# Side-chain swaps in an antibody Fv against a bacterial plasmid stabilization protein

An arginine on a strand of the target, a bacterial plasmid stabilization protein, marked the site, where it faced a cluster of antibody aspartates. The structures and binding changes described here were predicted by computation, and none was observed experimentally.

Target sequence: MYKVVLTKQAENFFNLVMKSQPQMGLRISKVIDLLSEEPQCGVPLHGELKGLYKYRVGTYRIIYQISHSKLIITVIDK

Starting Fv: VH: EVQLVESGGGLVQPGGSLRLSCAASGFTITDYDIHWVRQAPGKGLEWVAYIDADDGTTSYADSVKGRFTISADTSKNTAYLQMNSLRAEDTAVYYCARGSEDDPNTLEYWGQGTLVTVSS VL: DIQMTQSPSSLSASVGDRVTITCRASQSVRDYLAWYQQKPGKAPKLLIYSASSLASGVPSRFSGSRSGTDFTLTISSLQPEDFATYYCQQTLYLPTTFGQGTKVEIK

The predicted pose of the binder on its target:
């Protein structure tokens, strides 16, 4: 199980989603929990984003990386 | 009403090429992952590829990597499967399918399929 | 890649029978398991998602369950329209993979 770390940008956006669309915020949170245990289930990115992964949640995307024992949530975006 | 309509199937010789289309209606293809799944005659289902039409992300089964290319034209709300270097084992009905809201790999809606036959 | 092994490959049953189909994943897929029904000449139709959730419009005689890496599709009272081939699919990892199918036939 990886330790979850959100960047400031990801945390701010997640907090906005939780306020404006709480059901979507809960779905995103559930996926973050999944990724902390199964980080390889996302799609690896290429090119300038090589080393990052993506997972779609509805119309949102979670962009993350795996660094040692941490799951670093870099962006949560529509 | 969500609808997916495949077209472009037909008879082709080994080593040939074919392009399949998946015309979507009732949703915008940038909002959901589009998958191709094939079924050889009398056989089971095999996932082929997917595309996220919003950012262009794709993934392919090993059996088709380097030979098949999935793409999308968002102005036509249509996904495509370009199939090159076709082999007899590529003979199948090809379905396009849409991922679900809750799980991008759960295939909630399917087209009717289009038959591709690769034969001498 | 995750292999999905269905059993049985086929079965014969009568209308009204309780039918059970199993699917085993070669490693944990959590609850990321879907079931599909396919009739000849038709596309597959989603029945169950997330191992046990009924898709929209699917009759309540269909149910799904999980025990570890073993998954079960149950039809509590088989109807004439249920004679079809059934597939499981793990949806956690790419490549997403299907079981080989179970054909349910008239006895």

Numbering is sequential along each chain. Binder residues carry the prefix VH or VL, and unprefixed residues belong to the target. At the start, acidic VH loops met that arginine, Arg56, along with Lys54, Arg61 and Arg27. The VL loops covered Leu34, Cys41 and the acidic pair Glu37 and Glu38. Each mutant was built on the current lead, initially the starting Fv, and compared with it.

## 1. VL Tyr93→Lys

According to the prediction, VL Tyr93→Lys made the binder worse at holding the target. This CDR-L3 tyrosine had hydrogen-bonded to Glu38 and rested against Glu38, Gln40 and Cys41. Lysine formed a salt bridge with Glu38 but packed only against Cys41. The charge pair apparently could not replace the ring's broad surface, and the tyrosine stayed.

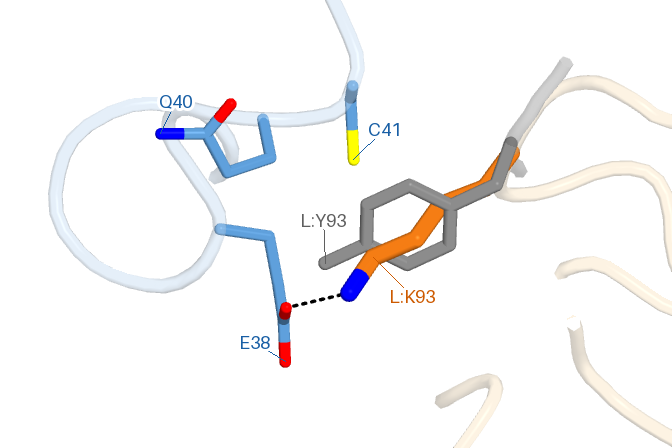
VL Tyr93→Lys beside Glu38, Gln40 and Cys41, with the old side chain gray, the new one orange and target residues blue. These views use one predicted model apiece and draw its polar contacts as dashes; a bond that most other predictions lack is treated as absent in the text.

## 2. VL Tyr32→Phe

With VL Tyr32→Phe, the modelled complex seemed about as tightly bound as the current lead. Both rings lay against Leu34 from CDR-L1, suggesting that the hydroxyl added little to this nonpolar contact. The swap was not kept.

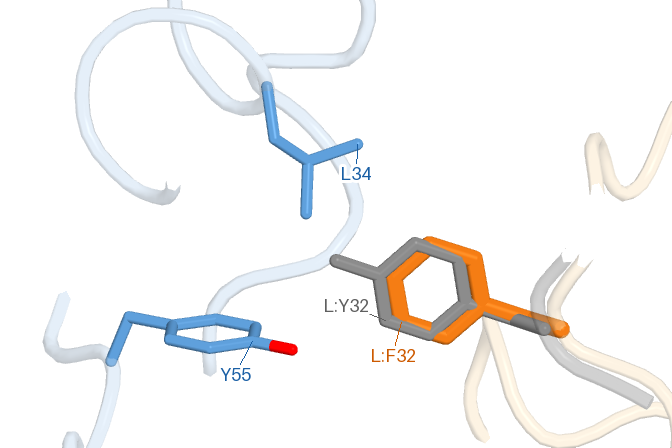
VL Tyr32→Phe with target Leu34 and Tyr55.

## 3. VL Leu92→Phe/Tyr93→Val

With VL Leu92→Phe/Tyr93→Val in place, the binder was predicted to fall far short of the current lead. VL Leu92 had nestled against Leu34 and Cys41, beside the tyrosine covering Glu38 and Gln40. The mutant could not be placed reliably on the target, so its contacts were unknown. Enlarging one CDR-L3 side chain while shrinking the next may have spoiled the fit, but this mutant could not separate the effects. Both swaps were dropped.

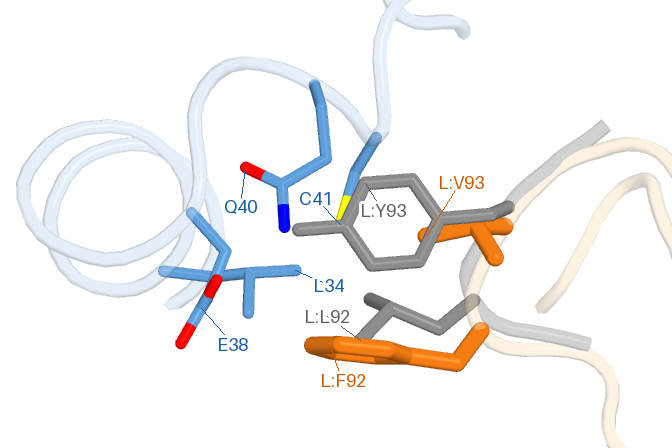
VL Leu92→Phe/Tyr93→Val with target Leu34, Glu38, Gln40 and Cys41.

## 4. VH Asp102→Met/VL Leu92→Pro

The pair VH Asp102→Met/VL Leu92→Pro stood below the current lead in predicted binding. In CDR-H3, the aspartate's salt bridge with Arg27 disappeared, and methionine found no lasting partner. In CDR-L3, proline lost Leu34 and only grazed Cys41. Either the missing charge or the reduced nonpolar contact could have accounted for the decline, and neither swap was retained.

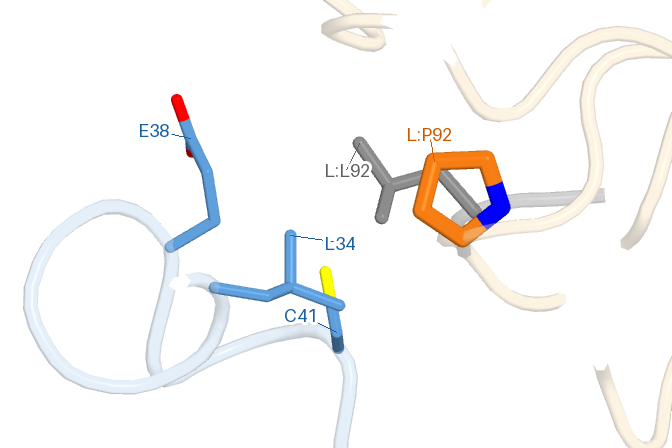
VL Leu92→Pro with target Leu34, Glu38 and Cys41.

## 5. VH Asp55→Val

After VH Asp55→Val, computed binding was comparable to that of the current lead. This CDR-H2 aspartate had formed salt bridges with Lys54 and Arg61, whereas valine simply leaned on Arg61. Nearby, VH Thr57 lost its packing against Val43 and Lys54. The other loop aspartates may have satisfied the basic patch well enough to absorb these losses. The lead was unchanged.

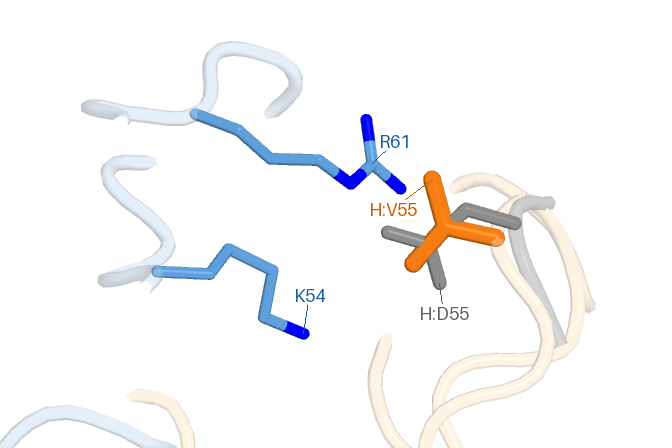
VH Asp55→Val with target Lys54 and Arg61.

## 6. VH Thr30→Arg/VL Leu92→Asn

Carrying VH Thr30→Arg/VL Leu92→Asn, the binder formed a far weaker predicted interaction than the current lead. The CDR-H1 threonine had only brushed Arg56 and Arg61, while the leucine had packed against Leu34 and Cys41. No dependable binding arrangement emerged. Added positive charge near target arginines and a polar amide on a nonpolar patch were both plausible causes. Both swaps were discarded.

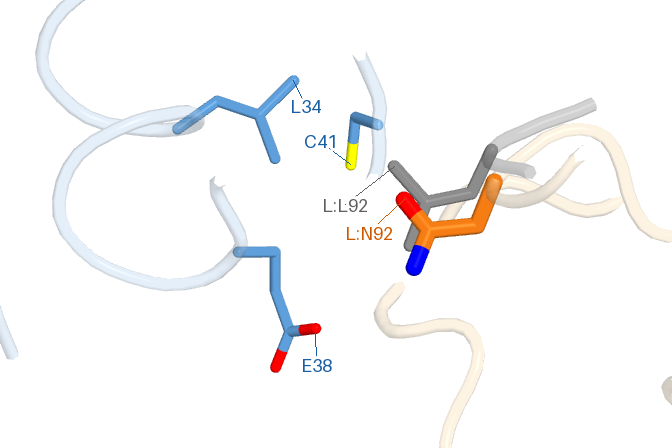
VL Leu92→Asn with target Leu34, Glu38 and Cys41.

## 7. VL Leu92→Glu

VL Leu92→Glu was predicted to make the binder much worse at holding the target. The leucine's fit against Leu34 and Cys41 gave way to an uncertain placement of the Fv. A carboxylate is costly to bury against nonpolar groups, and nearby Glu38 may also have repelled it. The swap was rejected, and showed that a change here alone could upset the modelled interface.

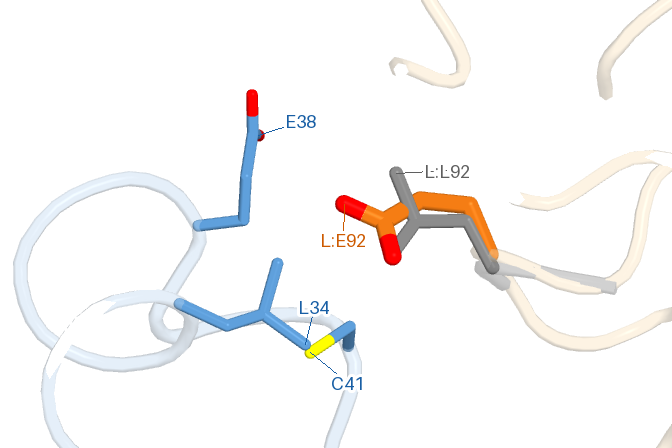
VL Leu92→Glu laid onto the earlier design's pose, with target Leu34, Glu38 and Cys41.

## 8. VL Leu92→Phe

With VL Leu92→Phe alone, the computed complex seemed far more loosely bound, and again the Fv had no reliable placement. Phenylalanine is nonpolar like leucine, but larger and more rigid, so the space beside Leu34 and Cys41 probably selected for shape as well as hydrophobicity. This swap could by itself have explained the result of mutant 3. Leucine remained.

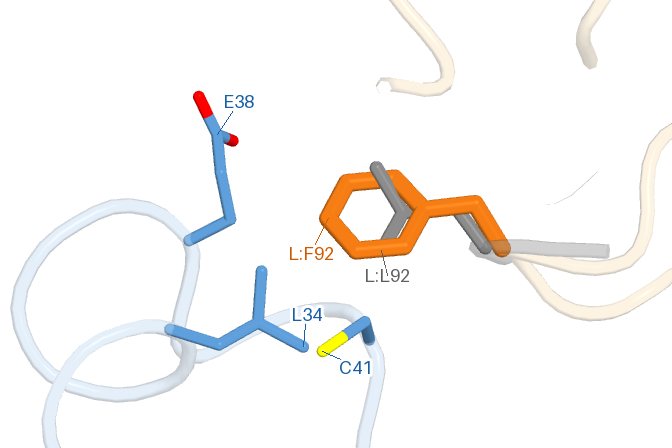
VL Leu92→Phe with target Leu34, Glu38 and Cys41.

## 9. VL Arg30→Lys

With VL Arg30→Lys in place, the binder was predicted to outbind the current lead. The CDR-L1 arginine had packed against Leu34, Glu37 and Glu38, forming salt bridges with both glutamates. Lysine preserved the packing and the bridge to Glu37, but not that to Glu38. These contacts did not explain the gain, although a slimmer cation may have been easier to accommodate. This mutant became the current lead.

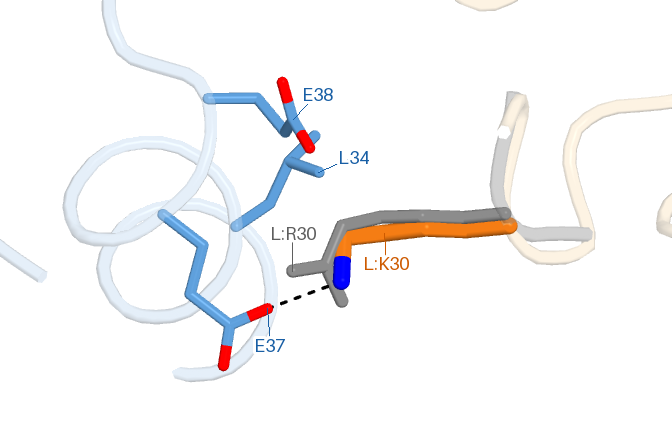
VL Arg30→Lys with target Leu34, Glu37 and Glu38.

## 10. VH Tyr50→Phe/VL Tyr93→Phe

The pair VH Tyr50→Phe/VL Tyr93→Phe stood above the current lead in predicted binding. In CDR-H2, the new ring still met Val43. VL Phe93 gave up the hydrogen bond to Glu38 but still covered Glu38, Gln40 and Cys41, while VL Lys30 lost its packing against Glu38. Removing hydroxyls may have lowered the cost of shedding water, though neither swap could be credited individually. Both were carried forward.

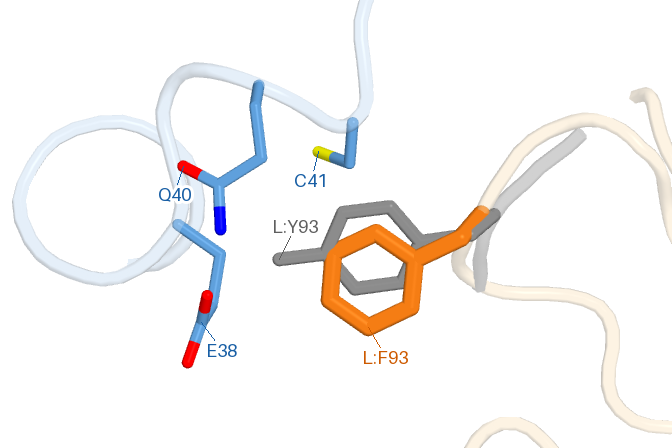
VL Tyr93→Phe with target Glu38, Gln40 and Cys41.

## 11. VH Asn105→Arg

After VH Asn105→Arg, binding was expected to be better than that of the current lead. The CDR-H3 asparagine had made no persistent contact with the target. The longer arginine reached the backbone of Cys41 and hydrogen-bonded to it. A guanidinium group is a good donor for a backbone carbonyl, and this added link probably accounted for the gain. The swap joined the lead.

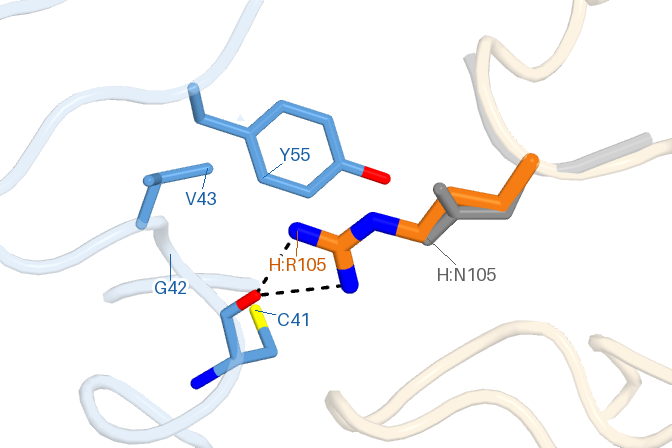
VH Asn105→Arg with target Cys41, Gly42, Val43 and Tyr55.

## 12. VH Asp33→Tyr/Phe50→Ile

Carrying VH Asp33→Tyr/Phe50→Ile, the binder formed a much weaker modelled interaction than the current lead. In CDR-H1, the salt bridge with Arg56 was replaced by tyrosine packing, while the isoleucine no longer held Val43. VH Asp52 lost its bridge to Arg61, and VH Asp54 its packing there. Added packing of VH Asp52 on Arg56 and VL Phe93 on Gln40 evidently did not compensate. The swaps could not be weighed separately, and both were dropped.

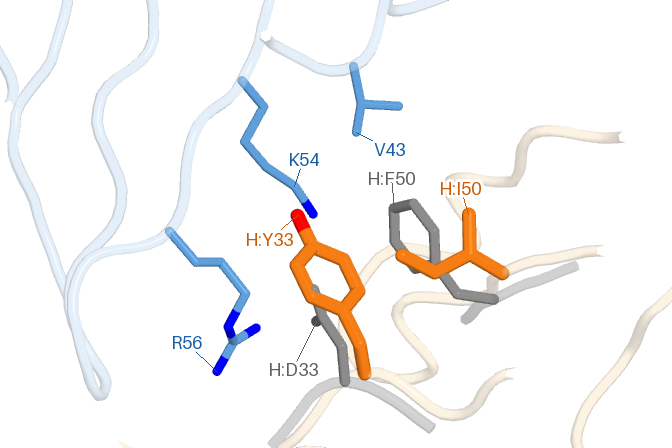
VH Asp33→Tyr/Phe50→Ile with target Val43, Lys54 and Arg56.

## 13. VH Asp103→Asn

According to the prediction, VH Asp103→Asn left the binder no better or worse at holding the target. Both acid and amide only skimmed Tyr55, so this CDR-H3 charge, which had no basic partner on the target, seemed dispensable. The lead kept its aspartate.

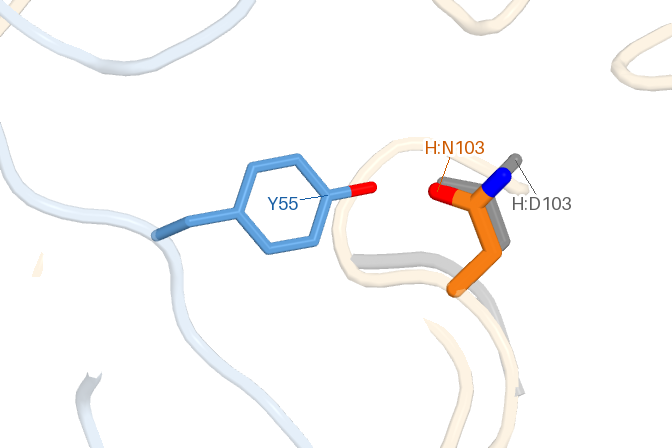
VH Asp103→Asn with target Tyr55.

## 14. VH Thr57→Ala

With VH Thr57→Ala, the predicted complex seemed about as tightly bound. In the current lead, this CDR-H2 threonine packed against Leu45 and Lys54 and hydrogen-bonded to the latter. Alanine made only glancing contact with these residues and Val43. The threonine's interactions therefore appeared secondary, perhaps because aspartates also engaged Lys54. The swap was not adopted.

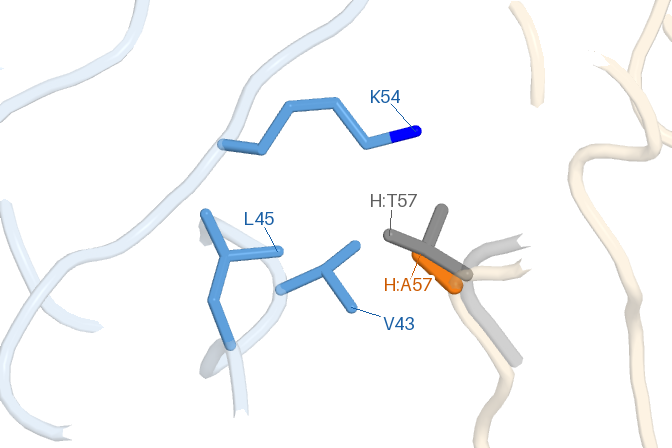
VH Thr57→Ala with target Val43, Leu45 and Lys54.

## 15. VH Pro104→Phe

With VH Pro104→Phe in place, the binder appeared to match the current lead in computed binding. The CDR-H3 proline now lay against Arg56, and phenylalanine extended that contact to Gly58. VH Asp52 also gained packing on Arg56, but the backbone of VH Asp31 lost its hydrogen bond to that arginine. Gains and losses may have cancelled, and proline was retained.

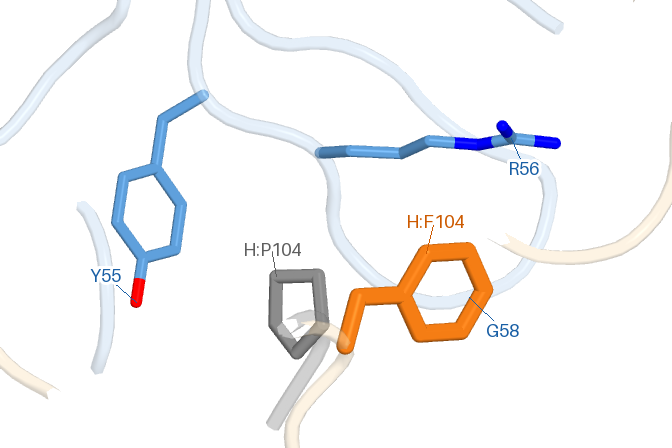
VH Pro104→Phe with target Tyr55, Arg56 and Gly58.

## 16. VH Thr30→Glu

VH Thr30→Glu stood level with the current lead in predicted binding. By this stage, the position hydrogen-bonded to Arg56 through its backbone, and glutamate preserved that bond. The added carboxylate formed no salt bridge, which probably explained its lack of effect. Threonine stayed.

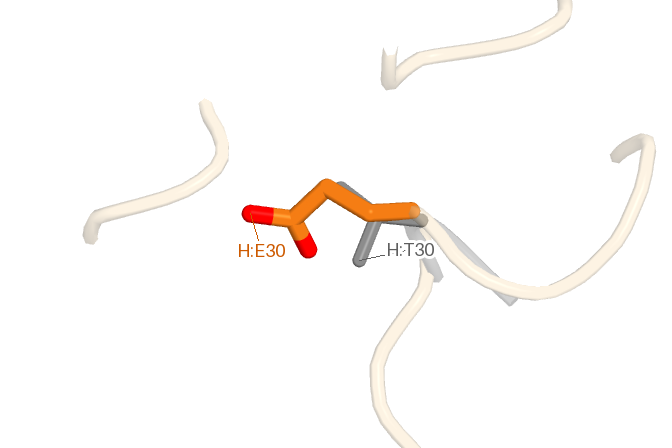
VH Thr30→Glu, with no target residue close enough to be drawn.

## 17. VH Phe50→Met

After VH Phe50→Met, binding was expected to be comparable to that of the current lead. The ring had rested on Val43, which the flexible methionine touched only lightly. Close packing there seemed unnecessary, at least with a sizeable nonpolar side chain in place. The swap was not taken up.

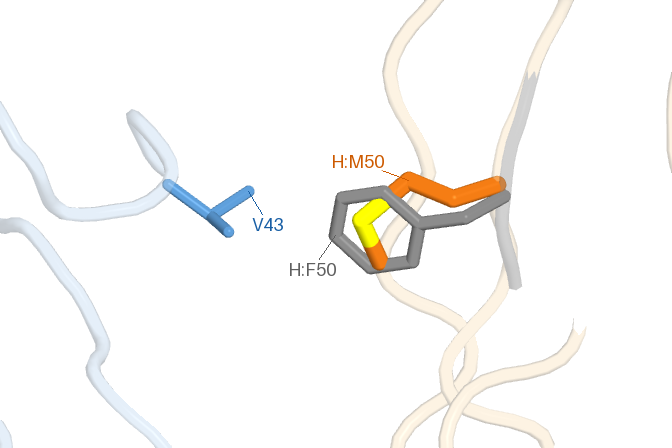
VH Phe50→Met with target Val43.

## 18. VH Asp52→Ile

Carrying VH Asp52→Ile, the binder formed a far weaker predicted interaction than the current lead. This CDR-H2 aspartate had formed salt bridges with Lys54, Arg56 and Arg61, whereas isoleucine merely packed against Lys54. VH Asp54 left Arg61 to pair with Lys54 and Arg56, and VH Thr57 regained contact with Val43. The rearrangement apparently could not replace a carboxylate at the center of the basic cluster, and the swap was rejected.

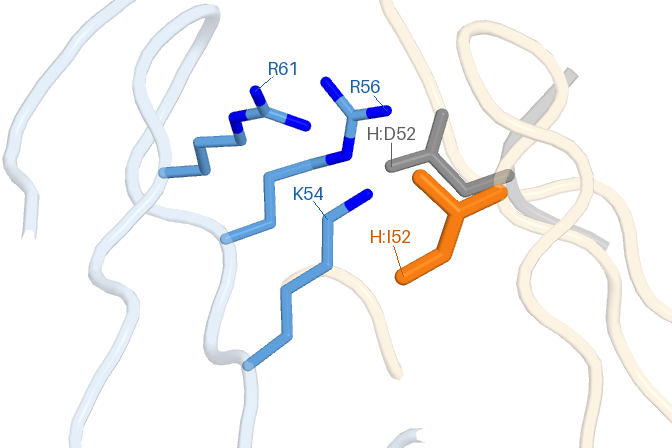
VH Asp52→Ile with target Lys54, Arg56 and Arg61.

## What the predictions favor at this site

The best design overall was mutant 11, which carried VH Tyr50→Phe/Asn105→Arg and VL Arg30→Lys/Tyr93→Phe. Its interface was modelled with confidence, and it was predicted to bind far better than the starting Fv.

Final Fv: VH: EVQLVESGGGLVQPGGSLRLSCAASGFTITDYDIHWVRQAPGKGLEWVAFIDADDGTTSYADSVKGRFTISADTSKNTAYLQMNSLRAEDTAVYYCARGSEDDPRTLEYWGQGTLVTVSS VL: DIQMTQSPSSLSASVGDRVTITCRASQSVKDYLAWYQQKPGKAPKLLIYSASSLASGVPSRFSGSRSGTDFTLTISSLQPEDFATYYCQQTLFLPTTFGQGTKVEIK

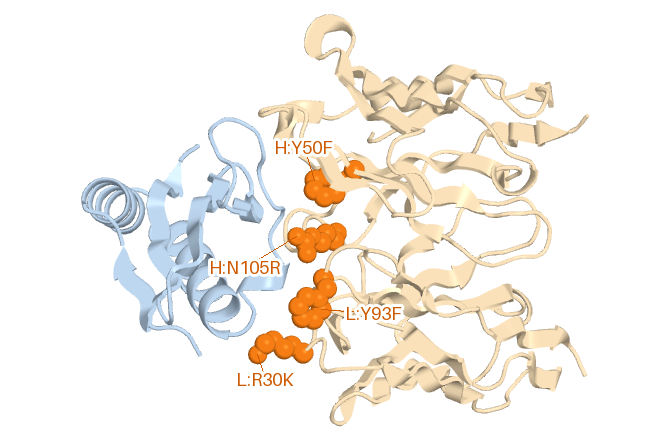
The whole final complex, with the target pale blue, the binder pale orange and side chains that differ from the start as orange spheres.

On the VH side, the predictions favored carboxylates facing Lys54, Arg56 and Arg61, above all the central VH Asp52. VH Asp33 and Asp102, which had paired with Arg56 and Arg27, were changed only in double mutants, so the case for keeping them was less direct. VH Asp54 and Glu101 also formed salt bridges but were never varied. An arginine at VH 105, long enough to reach the Cys41 backbone, was preferred to asparagine.

On the VL side, the predictions favored leucine at VL 92 against Leu34 and Cys41, and lysine over arginine at VL 30 beside Glu37. An aromatic ring suited VL 93, with phenylalanine favored when introduced together with VH Phe50. VL 32 and VH 30, 50, 55, 57, 103 and 104 each tolerated a swap without predicted benefit.

The changes to avoid, by these predictions, were a charge or bulky ring at VL 92, lysine in place of the ring at VL 93, and a nonpolar replacement for the carboxylate at VH 52.